# Four helix turns and a groove: redesigning a minibinder against acylphosphatase

The target is acylphosphatase from Granulicatella, and the binder is a 93-residue minibinder.

Target sequence: MITRQIRVWGRVQGVGFRFFTQQLAIQLEITGTVQNKMDGSVLAVAQGEPNAVNRFIERVKASTSPYGRVDRYEECSLMDAPLFTKFEII

Starting binder: SFHKFIDKLGDEAAEFLEKKEKNPEKFLKKLFKEIVEFIKKDGNPEHGKILIFFARQIKIVFAKNYPDHEKVFKEFDKKLDELEKEVDELEKQ

Everything here, from the structures to the binding effects, was computed by structure-based prediction, and none of it was measured in a laboratory.

## I6V/Q57N

The first round made two replacements in the binder: I6V on helix 1 and Q57N on helix 3. Together they left predicted affinity about where it was, so the starting design remained the running best. I6 had rested against the target's G14 and V15, and V6 did the same. Q57 had lain against the target's F20, and the shorter N57 still reached it. Both replacements trimmed a side chain while keeping its general character, which probably explains the small effect, though the pair cannot tell us about either one alone.

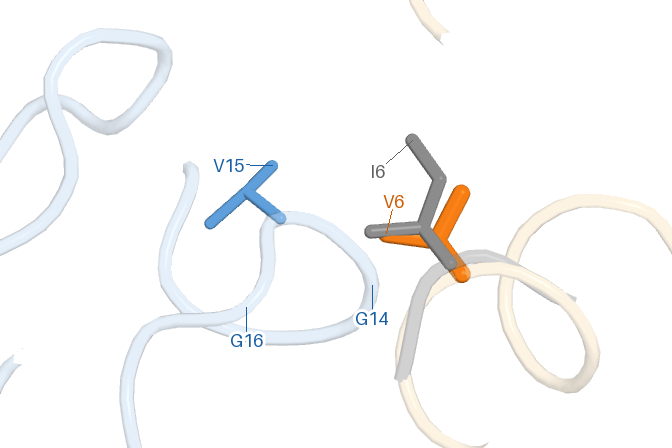
The I6V replacement in close-up, with the old side chain in gray, the new one in orange and the target's G14, V15 and G16 in blue. These views use one predicted model apiece and draw its polar contacts as dashes; the text goes by what most predictions agree on, which may be fewer bonds.

## I50V

Next came a single replacement on helix 3 of the binder, I50V. Predicted binding was essentially unchanged, and the starting design was kept. I50 touched the target's Y67, and so did V50. Valine is one carbon smaller than isoleucine but just as greasy, so the likely reading is that this contact with the tyrosine needs a hydrophobic side chain more than it needs that extra carbon.

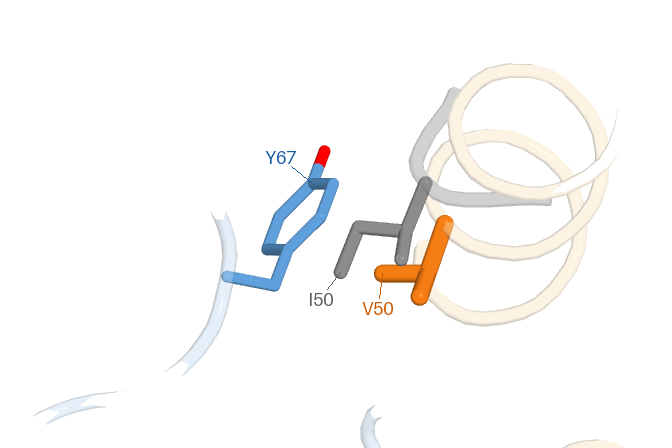
The I50V replacement in close-up, beside the target's Y67.

## N65Y

This round stayed on helix 3 of the binder and replaced a polar residue with a large aromatic one, N65Y. It outperformed the starting design in silico and became the running best. N65 had made no lasting contact with the target. Y65 both hydrogen-bonded to the target's Q23 and lay against it. Tyrosine offers a broad ring and a polar hydroxyl, a plausible match for glutamine, which has a carbon chain and a polar end. Elsewhere, the binder's Q57 picked up the target's P66, while I58 lost its contact with F19.

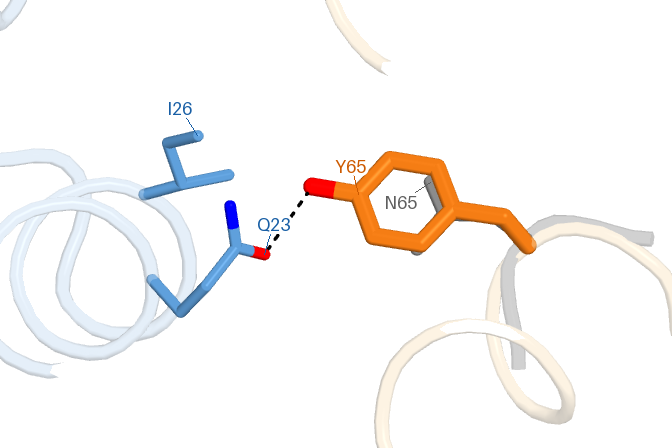
The N65Y replacement in close-up, with the target's Q23 and I26.

## F54M

With Y65 carried forward, the next replacement was F54M, again on helix 3 of the binder. Predicted affinity rose again, and M54 joined the running best. The contacts do not explain why: F54 had touched the target's G16 and F20, whereas M54 kept only F20. Methionine is hydrophobic but more flexible than phenylalanine, so it may settle more easily against the target's ring. That is a guess, since the contact list itself got shorter.

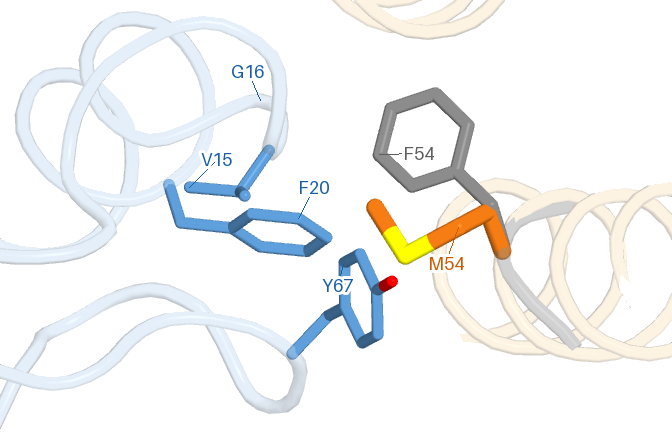
The F54M replacement in close-up, with the target's V15, G16, F20 and Y67.

## L17A/F53I

Two of the binder's hydrophobic residues were then made smaller at once: L17A on helix 1 and F53I on helix 3. Predicted binding was far weaker, and the running best stood. L17 had pressed against the target's F19; A17 lost that contact and only grazed Q23. I53, by contrast, still met the target's P66, as F53 had. The lost contact at 17 suggests that alanine is too short to reach F19, but with both residues changed, the blame cannot be assigned. D7 also gave up its hydrogen bond to the target's N36, even as H3 and M54 gained contacts.

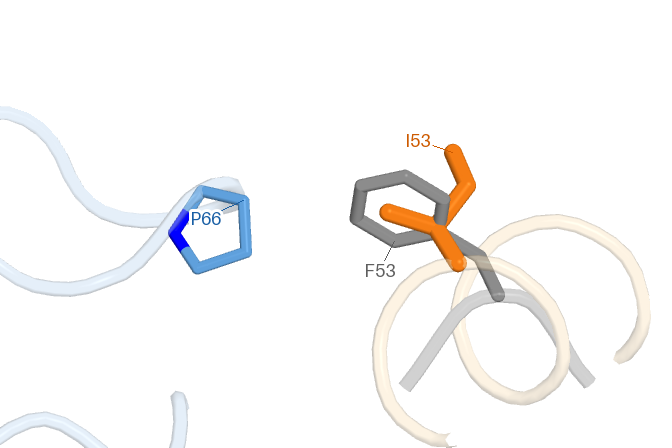
The F53I replacement in close-up, next to the target's P66.

## G10F/I58M

Here the binder gained bulk on helix 1 with G10F, alongside I58M on helix 3. The pair outperformed the running best in silico, and both replacements were kept. G10, with no side chain to offer, had made only slight contact with the target's F19. F10 reached G16, F19 and F20. Position 58 changed less: I58 had brushed F19, and M58 brushed F20. The new aromatic contacts make F10 the likelier source of the gain, although the two replacements were never separated. M54 also came into contact with the target's Y67.

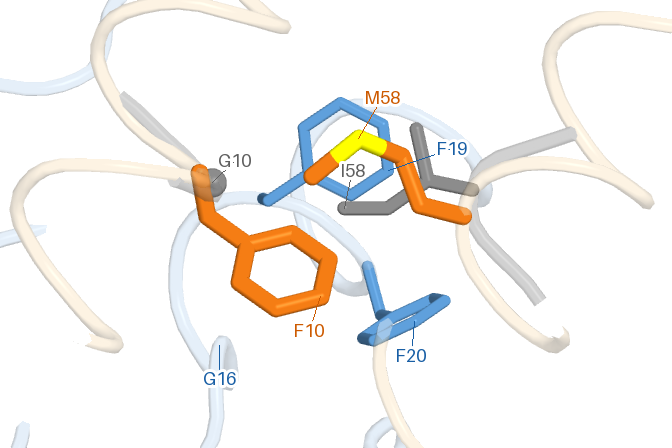
The G10F and I58M replacements in close-up, with the target's G16, F19 and F20.

## L17Q

Position 17 on the binder's helix 1 came up again, this time alone, as L17Q. Predicted affinity fell, and L17 stayed. The leucine's contact with the target's F19 gave way to a hydrogen bond between Q17 and the target's Q23. Swapping a greasy side chain for a polar one beside a phenylalanine probably cost more than the new hydrogen bond returned. The surroundings changed too: A14 lost F19 and Y65 no longer lay against Q23, while the binder's F62 moved onto F19.

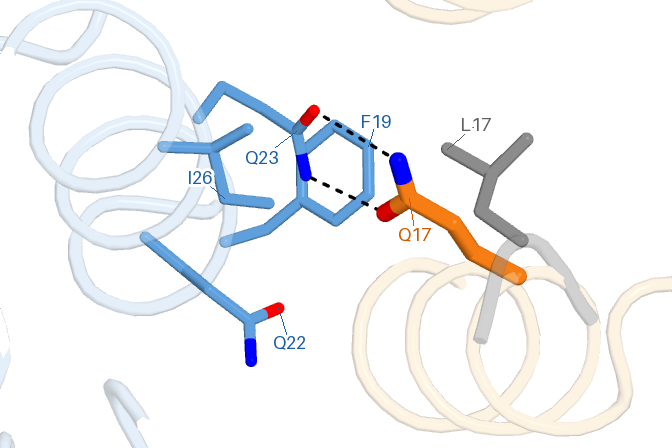
The L17Q replacement in close-up, with the target's F19, Q22, Q23 and I26.

## F10W

Could the new aromatic on helix 1 be larger still? F10W tested that, and predicted binding became far weaker, so F10 remained. W10 touched the same three target residues as F10 had: G16, F19 and F20. The difference lay around it. The binder's D7 lost its salt bridge with the target's R18, I6 lost V15 and A13 lost F19, with only a Q57 contact to Y67 gained. Tryptophan's extra bulk may have pushed these neighbors out of place.

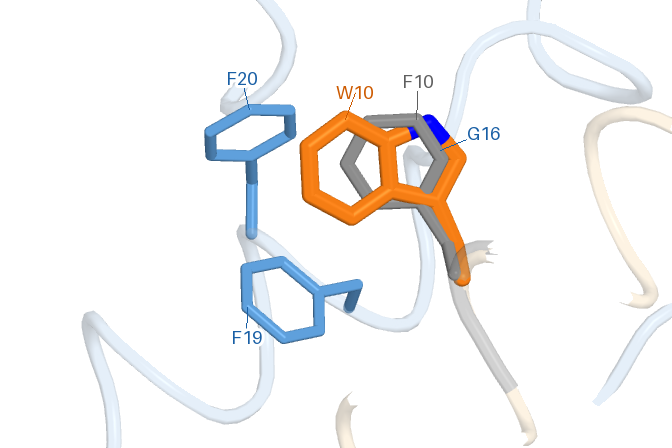
The F10W replacement in close-up, with the target's G16, F19 and F20.

## F10Q

The same position then received a polar side chain, F10Q. This also underperformed by a wide margin in silico, and F10 was kept once more. Q10 touched the target's G16, R18 and F19 and hydrogen-bonded to the backbone of R18 and F19, but it lost F20, and the whole binder shifted in its predicted pose. D7 lost its contacts with G14 and N36. Two uncomfortable pairings of like charge appeared as well: the binder's E18 near the target's E88, and K20 near K86. Glutamine probably could not replace the hydrophobic contact that phenylalanine had supplied.

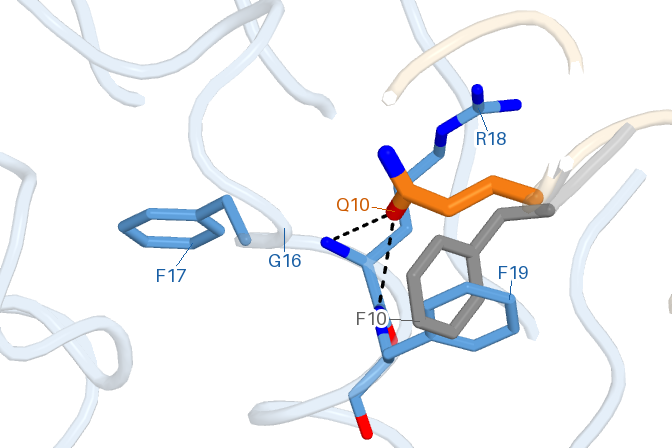
The F10Q replacement in close-up, with the old binder laid onto the new pose and the target's G16, F17, R18 and F19 drawn.

## L17V/V61W

This round paired a trim on the binder's helix 1, L17V, with a large addition on helix 3, V61W. Predicted affinity fell steeply, and neither was kept. V17 made no lasting contact with the target, where L17 had held F19. W61 kept F19 and Q23 and added a hydrogen bond to Q23, but lost F20. Valine is shorter than leucine, which may be why it missed F19. D7's bond to N36 and A13's contact with F19 disappeared too, and the pairing leaves each replacement's share unknown.

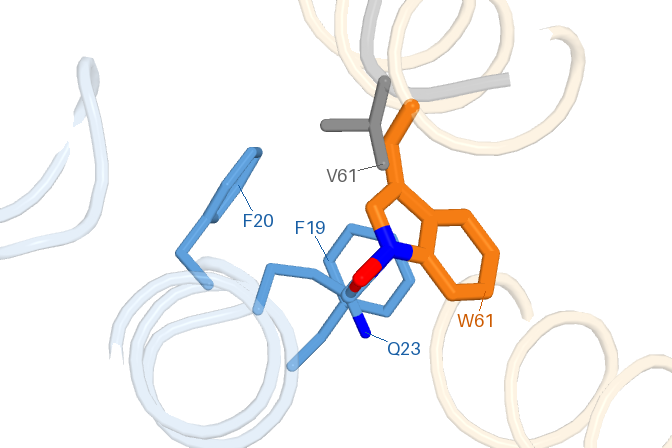
The V61W replacement in close-up, with the target's F19, F20 and Q23.

## M54E

Back on helix 3, M54E put a negative charge where the binder had a hydrophobic side chain. Predicted binding came out about level with the running best, which kept M54. That is surprising from the contacts alone. M54 had touched the target's F20 and Y67; E54 gave up both and touched V15 instead. D7 also lost its salt bridge with R18 and its contact with G14. Nothing in the contact list shows what made up for those losses.

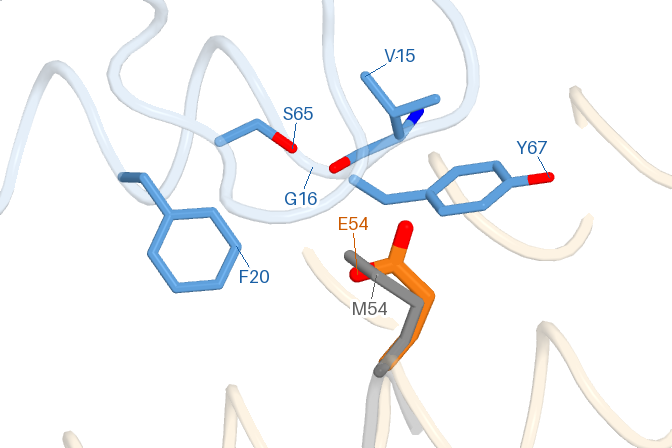
The M54E replacement in close-up, with the target's V15, G16, F20, S65 and Y67.

## D7N/D11N

Two acids on the binder's helix 1 were neutralized together: D7N and D11N. Predicted binding weakened, and both aspartates stayed. D7 had been busy, with a hydrogen bond to the backbone of the target's G14, another to N36 and a salt bridge with R18. N7 kept only the G14 bond. D11 had formed its own salt bridge with R18, and N11 made only a passing contact. Asparagine is close to aspartate in size but carries no charge, so losing the attraction to the positive arginine is the likely cost.

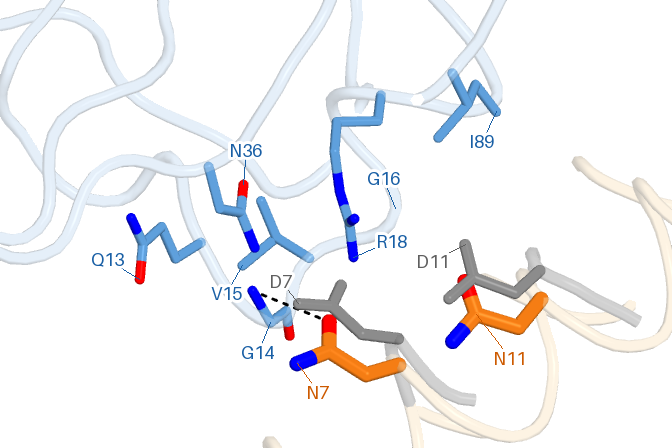
The D7N and D11N replacements in close-up, with the target's Q13, G14, V15, G16, R18, N36 and I89.

## L28F/Y65K

L28F on helix 2 of the binder was joined by Y65K on helix 3. The result was a near tie in silico, and the running best was unchanged. Neither L28 nor F28 made a lasting contact with the target. K65 kept the hydrogen bond to the target's Q23 but lost the tyrosine's broader contact with it. The retained bond may account for the small effect.

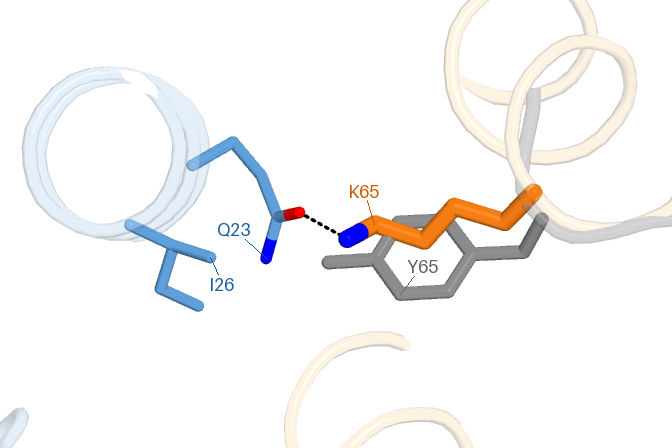
The Y65K replacement from this pair in close-up, with the target's Q23 and I26.

## H3Y/I50L

Next were H3Y on helix 1 and I50L on helix 3 of the binder. Predicted affinity barely moved, and neither was adopted. H3 had hydrogen-bonded to the backbone of the target's G14 and rested against it; Y3 kept only the second contact. L50 stayed on Y67, as expected for a hydrophobic side chain of the same size, although M54 lost its own touch on that tyrosine.

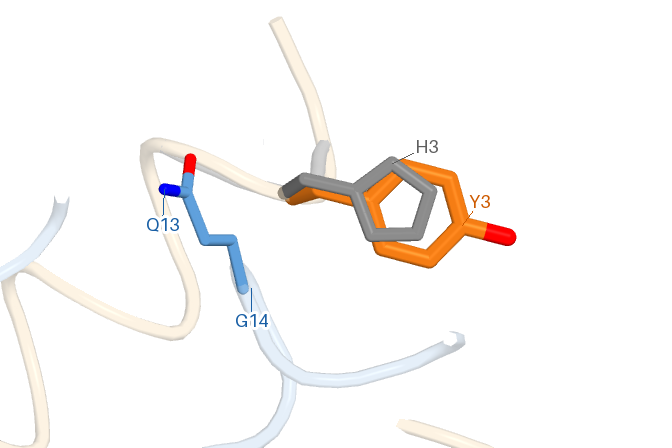
The H3Y replacement in close-up, with the target's Q13 and G14.

## D7T/F53W

D7T on helix 1 and F53W on helix 3 were tried together. The pair underperformed the running best in silico, so D7 and F53 stayed. T7 lost D7's hydrogen bonds and its salt bridge, leaving only faint contact with the target's G14 and R18. W53 kept P66 and added Y67. Threonine has no charge to offer R18, a likely part of the loss, but the tryptophan's effect cannot be separated from it.

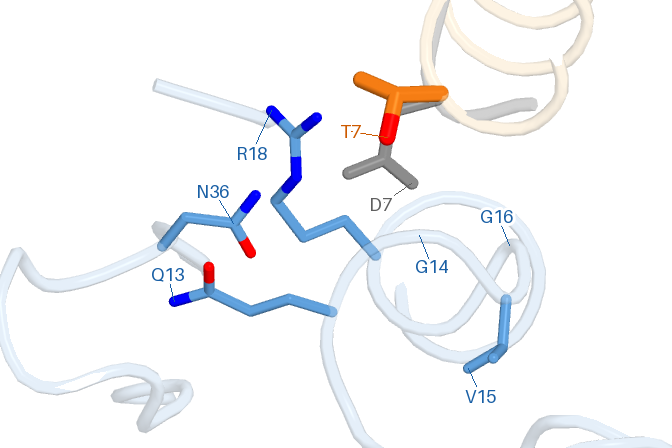
The D7T replacement in close-up, with the target's Q13, G14, V15, G16, R18 and N36.

## Y65K alone

Finally, Y65K was made by itself. Predicted binding was again about the same, and Y65 was retained. As before, K65 held the hydrogen bond to the target's Q23 without lying against it. Lysine and tyrosine both have the length and a polar end, which may be what matters most here.

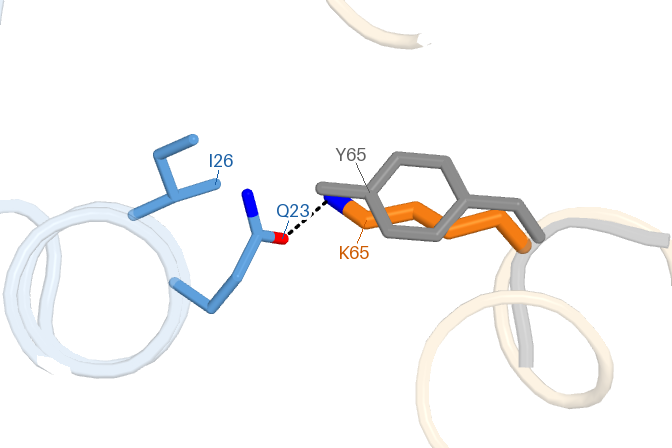
The single Y65K replacement in close-up, with the target's Q23 and I26.

## The final design

The overall best is therefore the starting design with G10F, F54M, I58M and N65Y. Its predicted binding is far stronger than the start's, and its interface is modelled with confidence.

Final binder: SFHKFIDKLFDEAAEFLEKKEKNPEKFLKKLFKEIVEFIKKDGNPEHGKILIFMARQMKIVFAKYYPDHEKVFKEFDKKLDELEKEVDELEKQ

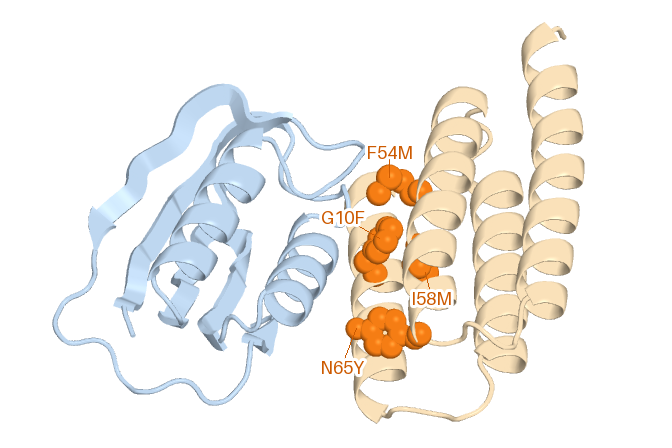
The whole final complex, with the target in pale blue, the binder in pale orange, and the side chains that differ from the start as orange spheres.

## What this target wants from a binder

The predictions favor a hydrophobic center with charge beside it. The target's F19 and F20 are its core. At binder position 10, phenylalanine is favored: tryptophan and glutamine were both far worse, so avoid extra bulk and polarity there. At position 17, keep leucine. Glutamine alone weakened predicted binding, and alanine and valine each featured in pairs that did far worse.

For the target's R18, the predictions favor aspartates at 7 and 11. Both rounds that removed the charge at 7 lost predicted affinity, though each carried a second replacement.

On helix 3, position 50 needs a modest hydrophobic side chain against Y67, and isoleucine, valine and leucine all seem to serve. Position 65 favors a long side chain that can hydrogen-bond to Q23, whether tyrosine or lysine. Position 54 is forgiving: methionine improved on phenylalanine, yet glutamate matched it, so no firm rule follows. Positions 53 and 61 stay open, because their replacements were only tried in company. The existing phenylalanine and valine are the cautious choices.